Student: What is the target, and where does the nanobody sit on it?

Tutor: It is the ribonuclease P protein component from an unclassified Achromatium. The modelled site is largely helical, with neighboring loops.

Student: The target sequence is: MDTQKQLKFPKTARLRSKSEYQAVFSFSCKVVSHILIVFAKPNTHDSARLGLAISRRCSKLAVERNRIKRVLRQAFRLIRYQLPKLDLVVVCKPVASQVTNSVLSDAFLTQITKVCRRSCAELS

The starting nanobody is: QVQLVESGGGLVQPGGSLRLSCAASGSNVRYRIMGWYRQAPGKQRELVAHIALVGGTNYADSVKGRFTISRDNAKNTVYLQMNSLKPEDTAVYYCNEQTRAYYYGGRYRPVAGDSWGQGTQVTVSS

The predicted pose of the binder on its target:
């Protein structure tokens, strides 16, 4: 087992196509906060996957969108092996560009925990 | 490297209480699956309780309502509060860390590498 391998955010753990994102949005399983929204859809892959929908509605500044993406990817990397098999999409609200990295990371982890406990995110 | 150091064990009368501590270094307990296991002489090591960010807390049926697992992220420490202790709780208690796990038949199954403490003795006797 590669137990000492550094935790990474590999391409296989990322949502890549528009259709994958749309499938998660259409499933209509989500949790909402004042900072961000997390959508979830059960998947048949071997792990949880993350998609980021960090648009100009969240921030017009590319540097802020990239900061938000980096923070969320780092947080996901640390916990992804504990998560049920879900495709997760994060949409950020404008407040996300106004909070510290620590606040943003905590908000994300809180919402991930909540969405994982929703009945709509459980496989039967 | 991950190091886990248990403390708080000892001799206690039936009905008494103890609090076990597990100080971790080399990892962050907030993001790990942390657990307490126990092993009585001549018996297999068994799960007592675990705590995880996403999965929450779980307890063996034999300790439900009497034991509480918790963590202090600032001190990077996990606790086991043991109340209403019984002679059958006598065992060496081990702290455990896992990065990945799943449940099968109510039992916690590690998927990737484990780290264990050296254990702390709990003896419940009059």
């Amino acid at each position: 087992m590669d137990t000492q391998k550094q935790l990474k955010f590999p391409k296989t753990a990322r949502l890549r196509s528009k259709s994958e994102y749309q499938a998660v949005f259409s499933f209509s399983c989500k949790v909402v906060s004042h900072i961000l929204i997390v959508f979830a859809k059960p998947n048949t892959h071997d792990s949880a996957r993350l998609g980021l929908a960090i648009s100009r509605r969240c921030s017009k500044l590319a540097v802020e969108r990239n900061r938000i993406k980096r923070v969320l990817r780092q947080a996901f990397r640390l916990i992804r092996y504990q998560l049920p098999k879900l495709d997760l999409v994060v949409v950020c609200k404008p407040v996300a560009s106004q909070v510290t990295n620590s606040v943003l990371s905590d908000a994300f982890l809180t919402q991930i925990t909540k969405v994982c406990r929703r009945s709509c995110a459980e496989l039967s | 490297q991950v190091q886990l150091v248990e403390s708080g064990g000892g001799l206690v009368q039936p009905g008494g209480s103890l609090r076990l501590s597990c100080a971790a270094s080399g990892s962050n307990v907030r993001y790990r699956i942390m657990g307490w296991y126990r092993q009585a002489p001549g018996k297999q090591r068994e799960l007592v309780a675990h705590i995880a960010l996403v999965g929450g807390t779980n307890y063996a049926d034999s300790v439900k309502g009497r034991f509480t697992i918790s963590r202090d992220n600032a001190k990077n420490t996990v606790y086991l509060q043991m109340n209403s202790l019984k002679p059958e709780d006598t065992a060496v208690y081990y702290c455990n860390e896992q990065t990945r796990a799943y449940y099968y038949g109510g039992r916690y199954r590690p998927v990737a590498g484990d780290s264990w403490g050296q254990g702390t003795q709990v003896t419940v006797s009059s």

How should I read the results?

Tutor: All structures and binding outcomes here come from computation, not measurement. Numbering runs sequentially along each chain, without an antibody scheme. Each mutant is compared with the template, the best design so far.

Student: What does A52L do in CDR2?

Tutor: It is predicted to weaken binding. Ala52 only grazes the target's Gln82, and with leucine no reliable pose emerges. There may be too little room for a larger side chain.

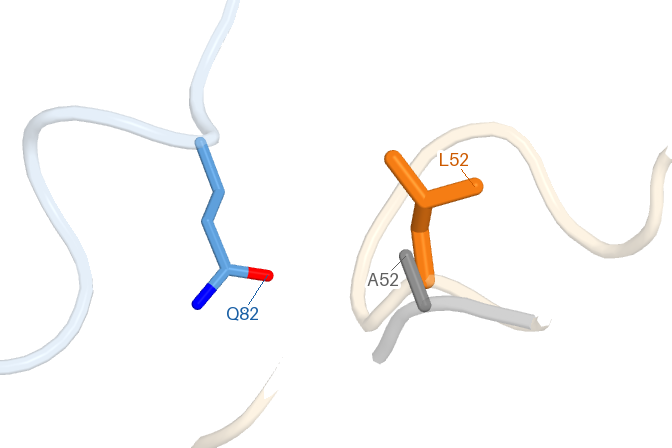
A52L near the target's Gln82, with the old side chain gray, the new one orange and target residues blue. The close-ups each come from a single predicted structure, whose polar contacts are dashed; the description keeps to bonds found in a majority of the models.

Student: And Y31E, in CDR1?

Tutor: This is predicted to impair binding severely. Tyr31 rests against the target's Leu78 and Leu109, and its backbone hydrogen-bonds to Gln82. The mutant has no convincing pose, plausibly because a charge replaces a ring on a hydrophobic surface.

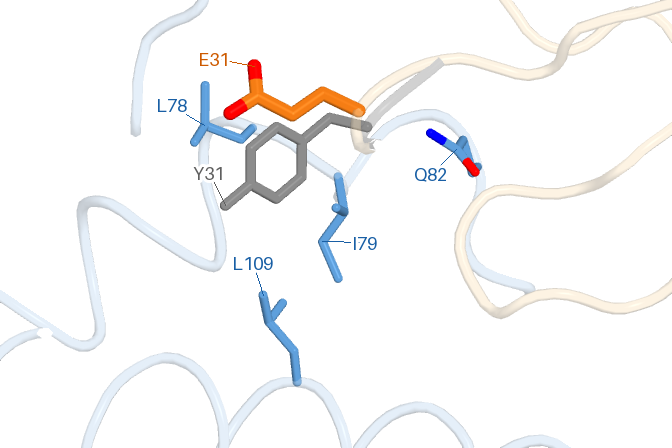
Y31E laid onto the template's pose, with target residues Leu78, Ile79, Gln82 and Leu109.

Student: What about L53A in CDR2?

Tutor: It is predicted to be about neutral, so the template stays. Leu53 lies against the target's Leu109, whereas Ala53 makes a backbone hydrogen bond to Gln82. The binder's Val54 trades Cys116 and Arg117 for Gln82 and Leu109, and its Tyr31 gains a hydrogen bond to Ser105. Gains and losses seem to cancel.

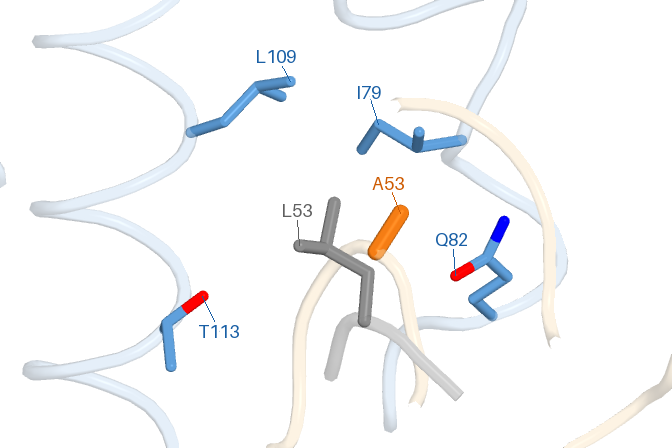
L53A with target residues Ile79, Gln82, Leu109 and Thr113.

Student: How does Q98A fare in CDR3?

Tutor: It is predicted to improve binding and becomes the template. Gln98 has no stable target contact, and alanine just brushes the target's Tyr81. However, the binder's Arg32 and Ile33 now pack against that tyrosine, Ile33 adding a backbone hydrogen bond, while Arg100 leaves it. The shorter side chain may let CDR1 settle closer.

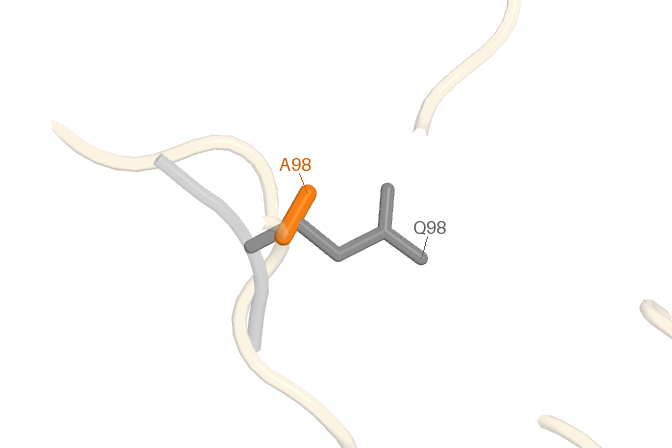
Q98A, with no target residue near enough to be drawn.

Student: What happens with G55E in CDR2?

Tutor: The change is computed to be favorable and is carried forward. Gly55 skims the target's Gln82, while glutamate has no lasting partner. The binder's Val54 lets go of Gln82 and Leu83, but its Arg30 gains Leu109, and its Tyr31 reaches Ala75 and hydrogen-bonds to Ser105. Any benefit looks indirect, perhaps through a shift of the loops.

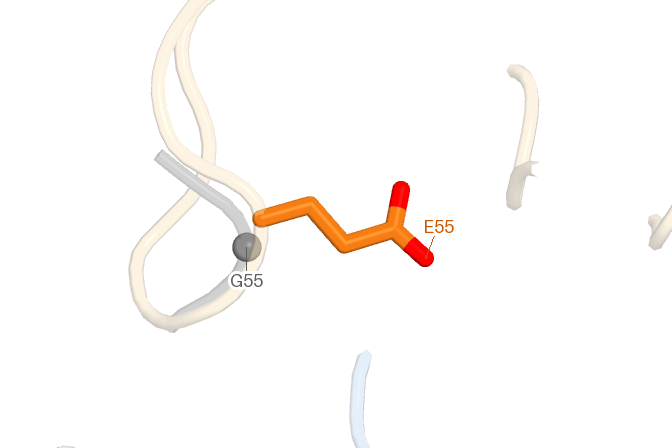
G55E, with no target residue within drawing range.

Student: And L53D?

Tutor: It is predicted to be strongly deleterious. In this template, Leu53 packs against the target's Ile79 and hydrogen-bonds to Gln82 through its backbone. Aspartate yields no dependable pose. Since alanine was tolerated, burying a charge is a likelier problem than losing bulk.

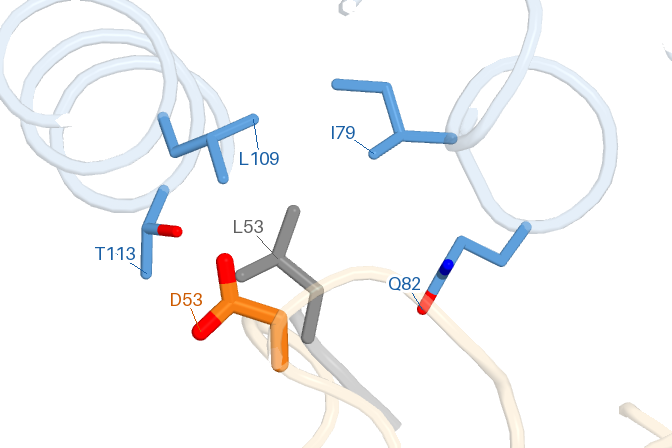
L53D superimposed on the template's pose, with target residues Ile79, Gln82, Leu109 and Thr113.

Student: What does Y31G do?

Tutor: Binding is predicted to weaken greatly. Glycine keeps the backbone bond to the target's Gln82, but loses the packing against Ala75, Leu78, Ile79 and Leu109 and the hydrogen bond to Ser105. The binder's Arg32 also loses its bond to the Leu78 backbone. Together with Y31E, this suggests the tyrosine side chain is an anchor.

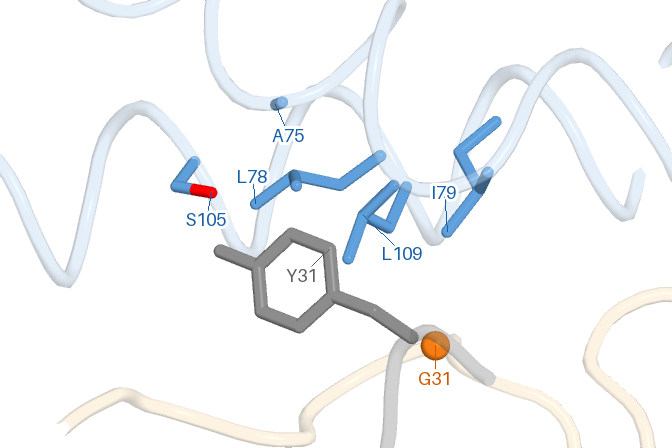
Y31G with target residues Ala75, Leu78, Ile79, Ser105 and Leu109.

Student: How about Y108H in CDR3?

Tutor: That is predicted to strengthen binding, and it joins the template. Tyr108 leans on the target's Pro84. Histidine instead packs against Gln82 and Leu83 and hydrogen-bonds to the backbone of both. Its smaller ring, with nitrogens that can donate or accept, probably suits this exposed backbone.

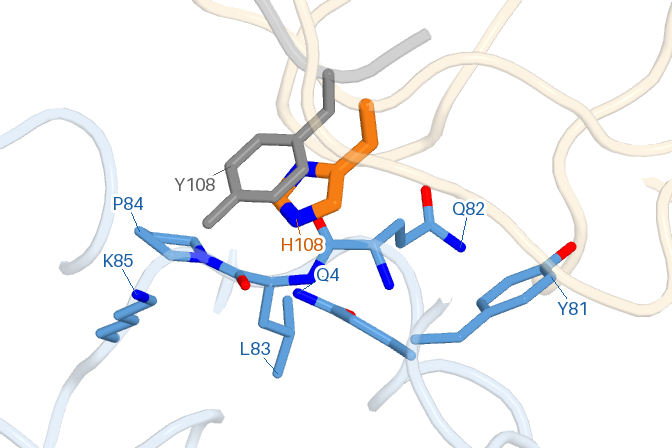
Y108H with target residues Gln4, Tyr81, Gln82, Leu83, Pro84 and Lys85.

Student: And Y102L, in the same loop?

Tutor: The change is predicted to be roughly neutral and is not kept. Tyr102 touches the target's Met1, while leucine finds no persistent partner. Chain ends are often mobile, so that contact may be worth little.

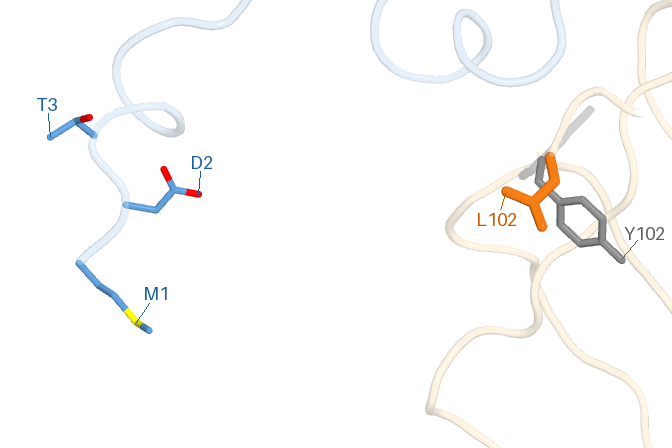
Y102L with target residues Met1, Asp2 and Thr3.

Student: What about I33L in CDR1?

Tutor: It is computed to be unfavorable. Both residues pack against the target's Tyr81 and Gln82 and make a backbone hydrogen bond to Tyr81, and the binder's Ala101 even gains contact with that tyrosine. The contacts don't explain the result, though isoleucine's branching near the backbone may fit better.

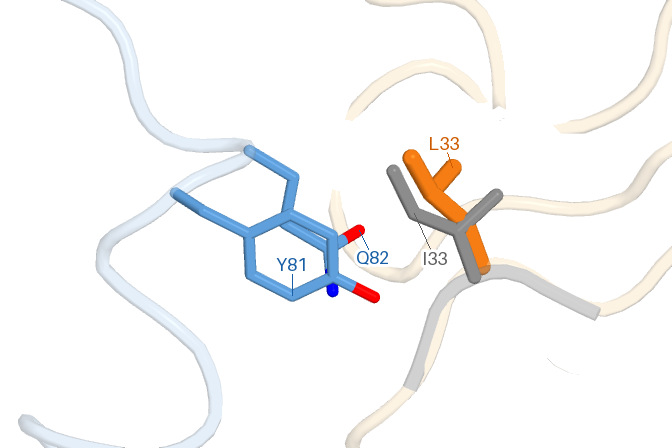
I33L with target residues Tyr81 and Gln82.

Student: What happens with A98G?

Tutor: This one is predicted to impair binding sharply. By now Ala98 has a backbone hydrogen bond to the target's Tyr81, and with glycine the pose becomes uncertain. Glycine may loosen the base of CDR3, whereas alanine could steady it without glutamine's bulk.

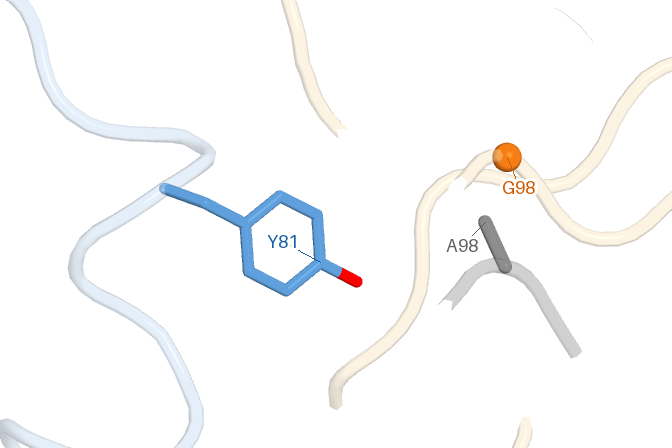
A98G with the target's Tyr81.

Student: How does I33F fare?

Tutor: It is computed to be highly unfavorable. Phenylalanine still contacts the target's Tyr81 and Gln82, but the backbone bond to Tyr81 disappears. The binder's Tyr31 loses Ala75 and Leu78, and its Arg30 loses Leu109. New contacts, including one from Tyr31 to the target's Asp106, apparently fail to compensate. The ring may push CDR1 out of place.

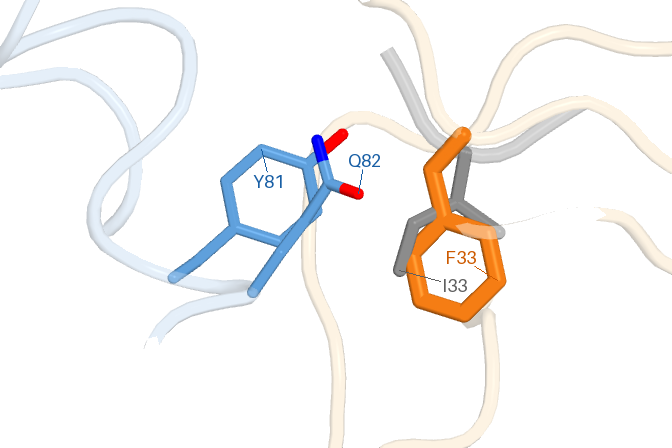
I33F with target residues Tyr81 and Gln82.

Student: And L53F?

Tutor: It is predicted to weaken binding substantially. Phenylalanine keeps leucine's contacts with the target's Ile79 and Gln82 and adds Leu109. Yet the binder's Arg30 loses Leu109, its Tyr31 loses Ala75, and its Val54 loses a backbone bond to Arg117. The larger ring seems to gain packing at its neighbors' expense.

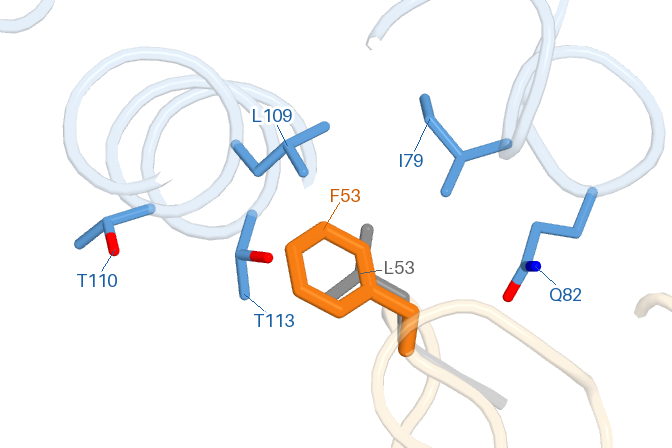
L53F with target residues Ile79, Gln82, Leu109, Thr110 and Thr113.

Student: What does Y102T do?

Tutor: It is predicted to leave binding essentially unchanged, and the template stands. Contact with the target's Met1 goes, while the binder's Thr99 picks up Thr3. As with leucine, the ring appears dispensable.

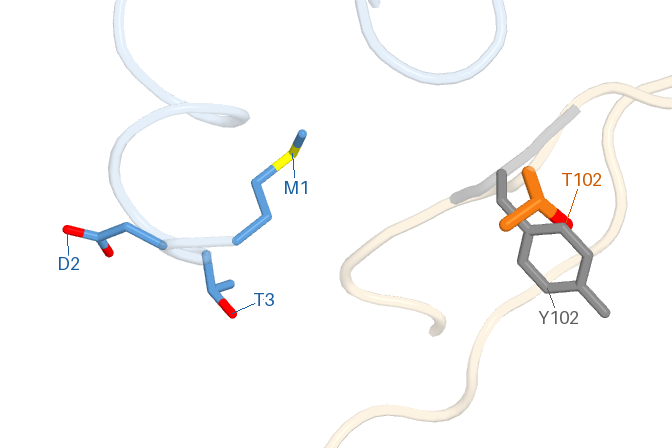
Y102T with target residues Met1, Asp2 and Thr3.

Student: What about R32L in CDR1?

Tutor: The change is predicted to be very deleterious. Arg32 hydrogen-bonds to the backbone of the target's Leu78 and lies against Tyr81. Leucine only grazes Tyr81 and Gln82. It lacks arginine's reach and side-chain hydrogen-bond donors, which probably explains the loss.

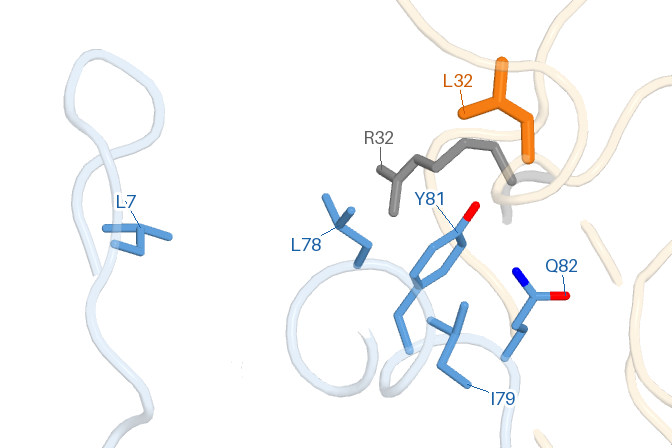
R32L with target residues Leu7, Leu78, Ile79, Tyr81 and Gln82.

Student: Which design is best overall?

Tutor: The one carrying Q98A, G55E and Y108H. It is predicted to bind far better than the starting nanobody, with a confidently modelled interface.

Its sequence is: QVQLVESGGGLVQPGGSLRLSCAASGSNVRYRIMGWYRQAPGKQRELVAHIALVEGTNYADSVKGRFTISRDNAKNTVYLQMNSLKPEDTAVYYCNEATRAYYYGGRHRPVAGDSWGQGTQVTVSS

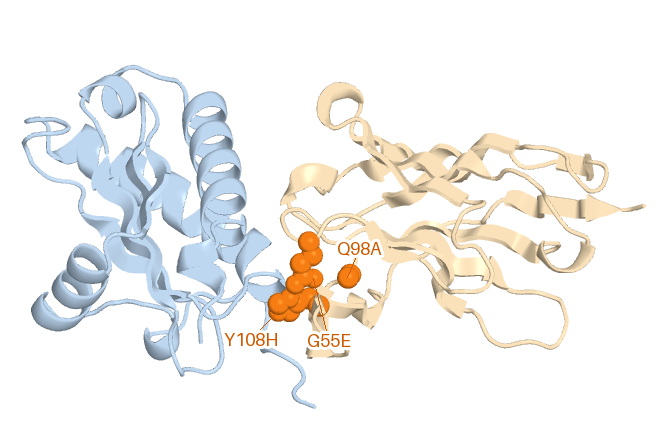
The final complex, with the target pale blue, the binder pale orange and side chains differing from the start as orange spheres.

Student: So what does this target want from a binder?

Tutor: The predictions favor an interface built on CDR1. Tyr31 covers the target's hydrophobic patch of Ala75, Leu78, Ile79 and Leu109, with its hydroxyl available to Ser105. Arg32 supplies a long donor for the Leu78 backbone, and Ile33 fits against Tyr81 and Gln82. The binder's Arg30 forms a salt bridge with Asp106 and its Val54 contacts Cys116 and Arg117, though neither position is varied.

Elsewhere in the binder, they favor alanine at 52, a modest aliphatic side chain at 53, glutamate over glycine at 55, alanine at 98, and histidine at 108 to hydrogen-bond with the target's backbone. Position 102 tolerates both substitutions tried. The things to avoid are acidic residues at 31 or 53, glycine at 31 or 98, phenylalanine at 33 or 53, and leucine at 32, 33 or 52.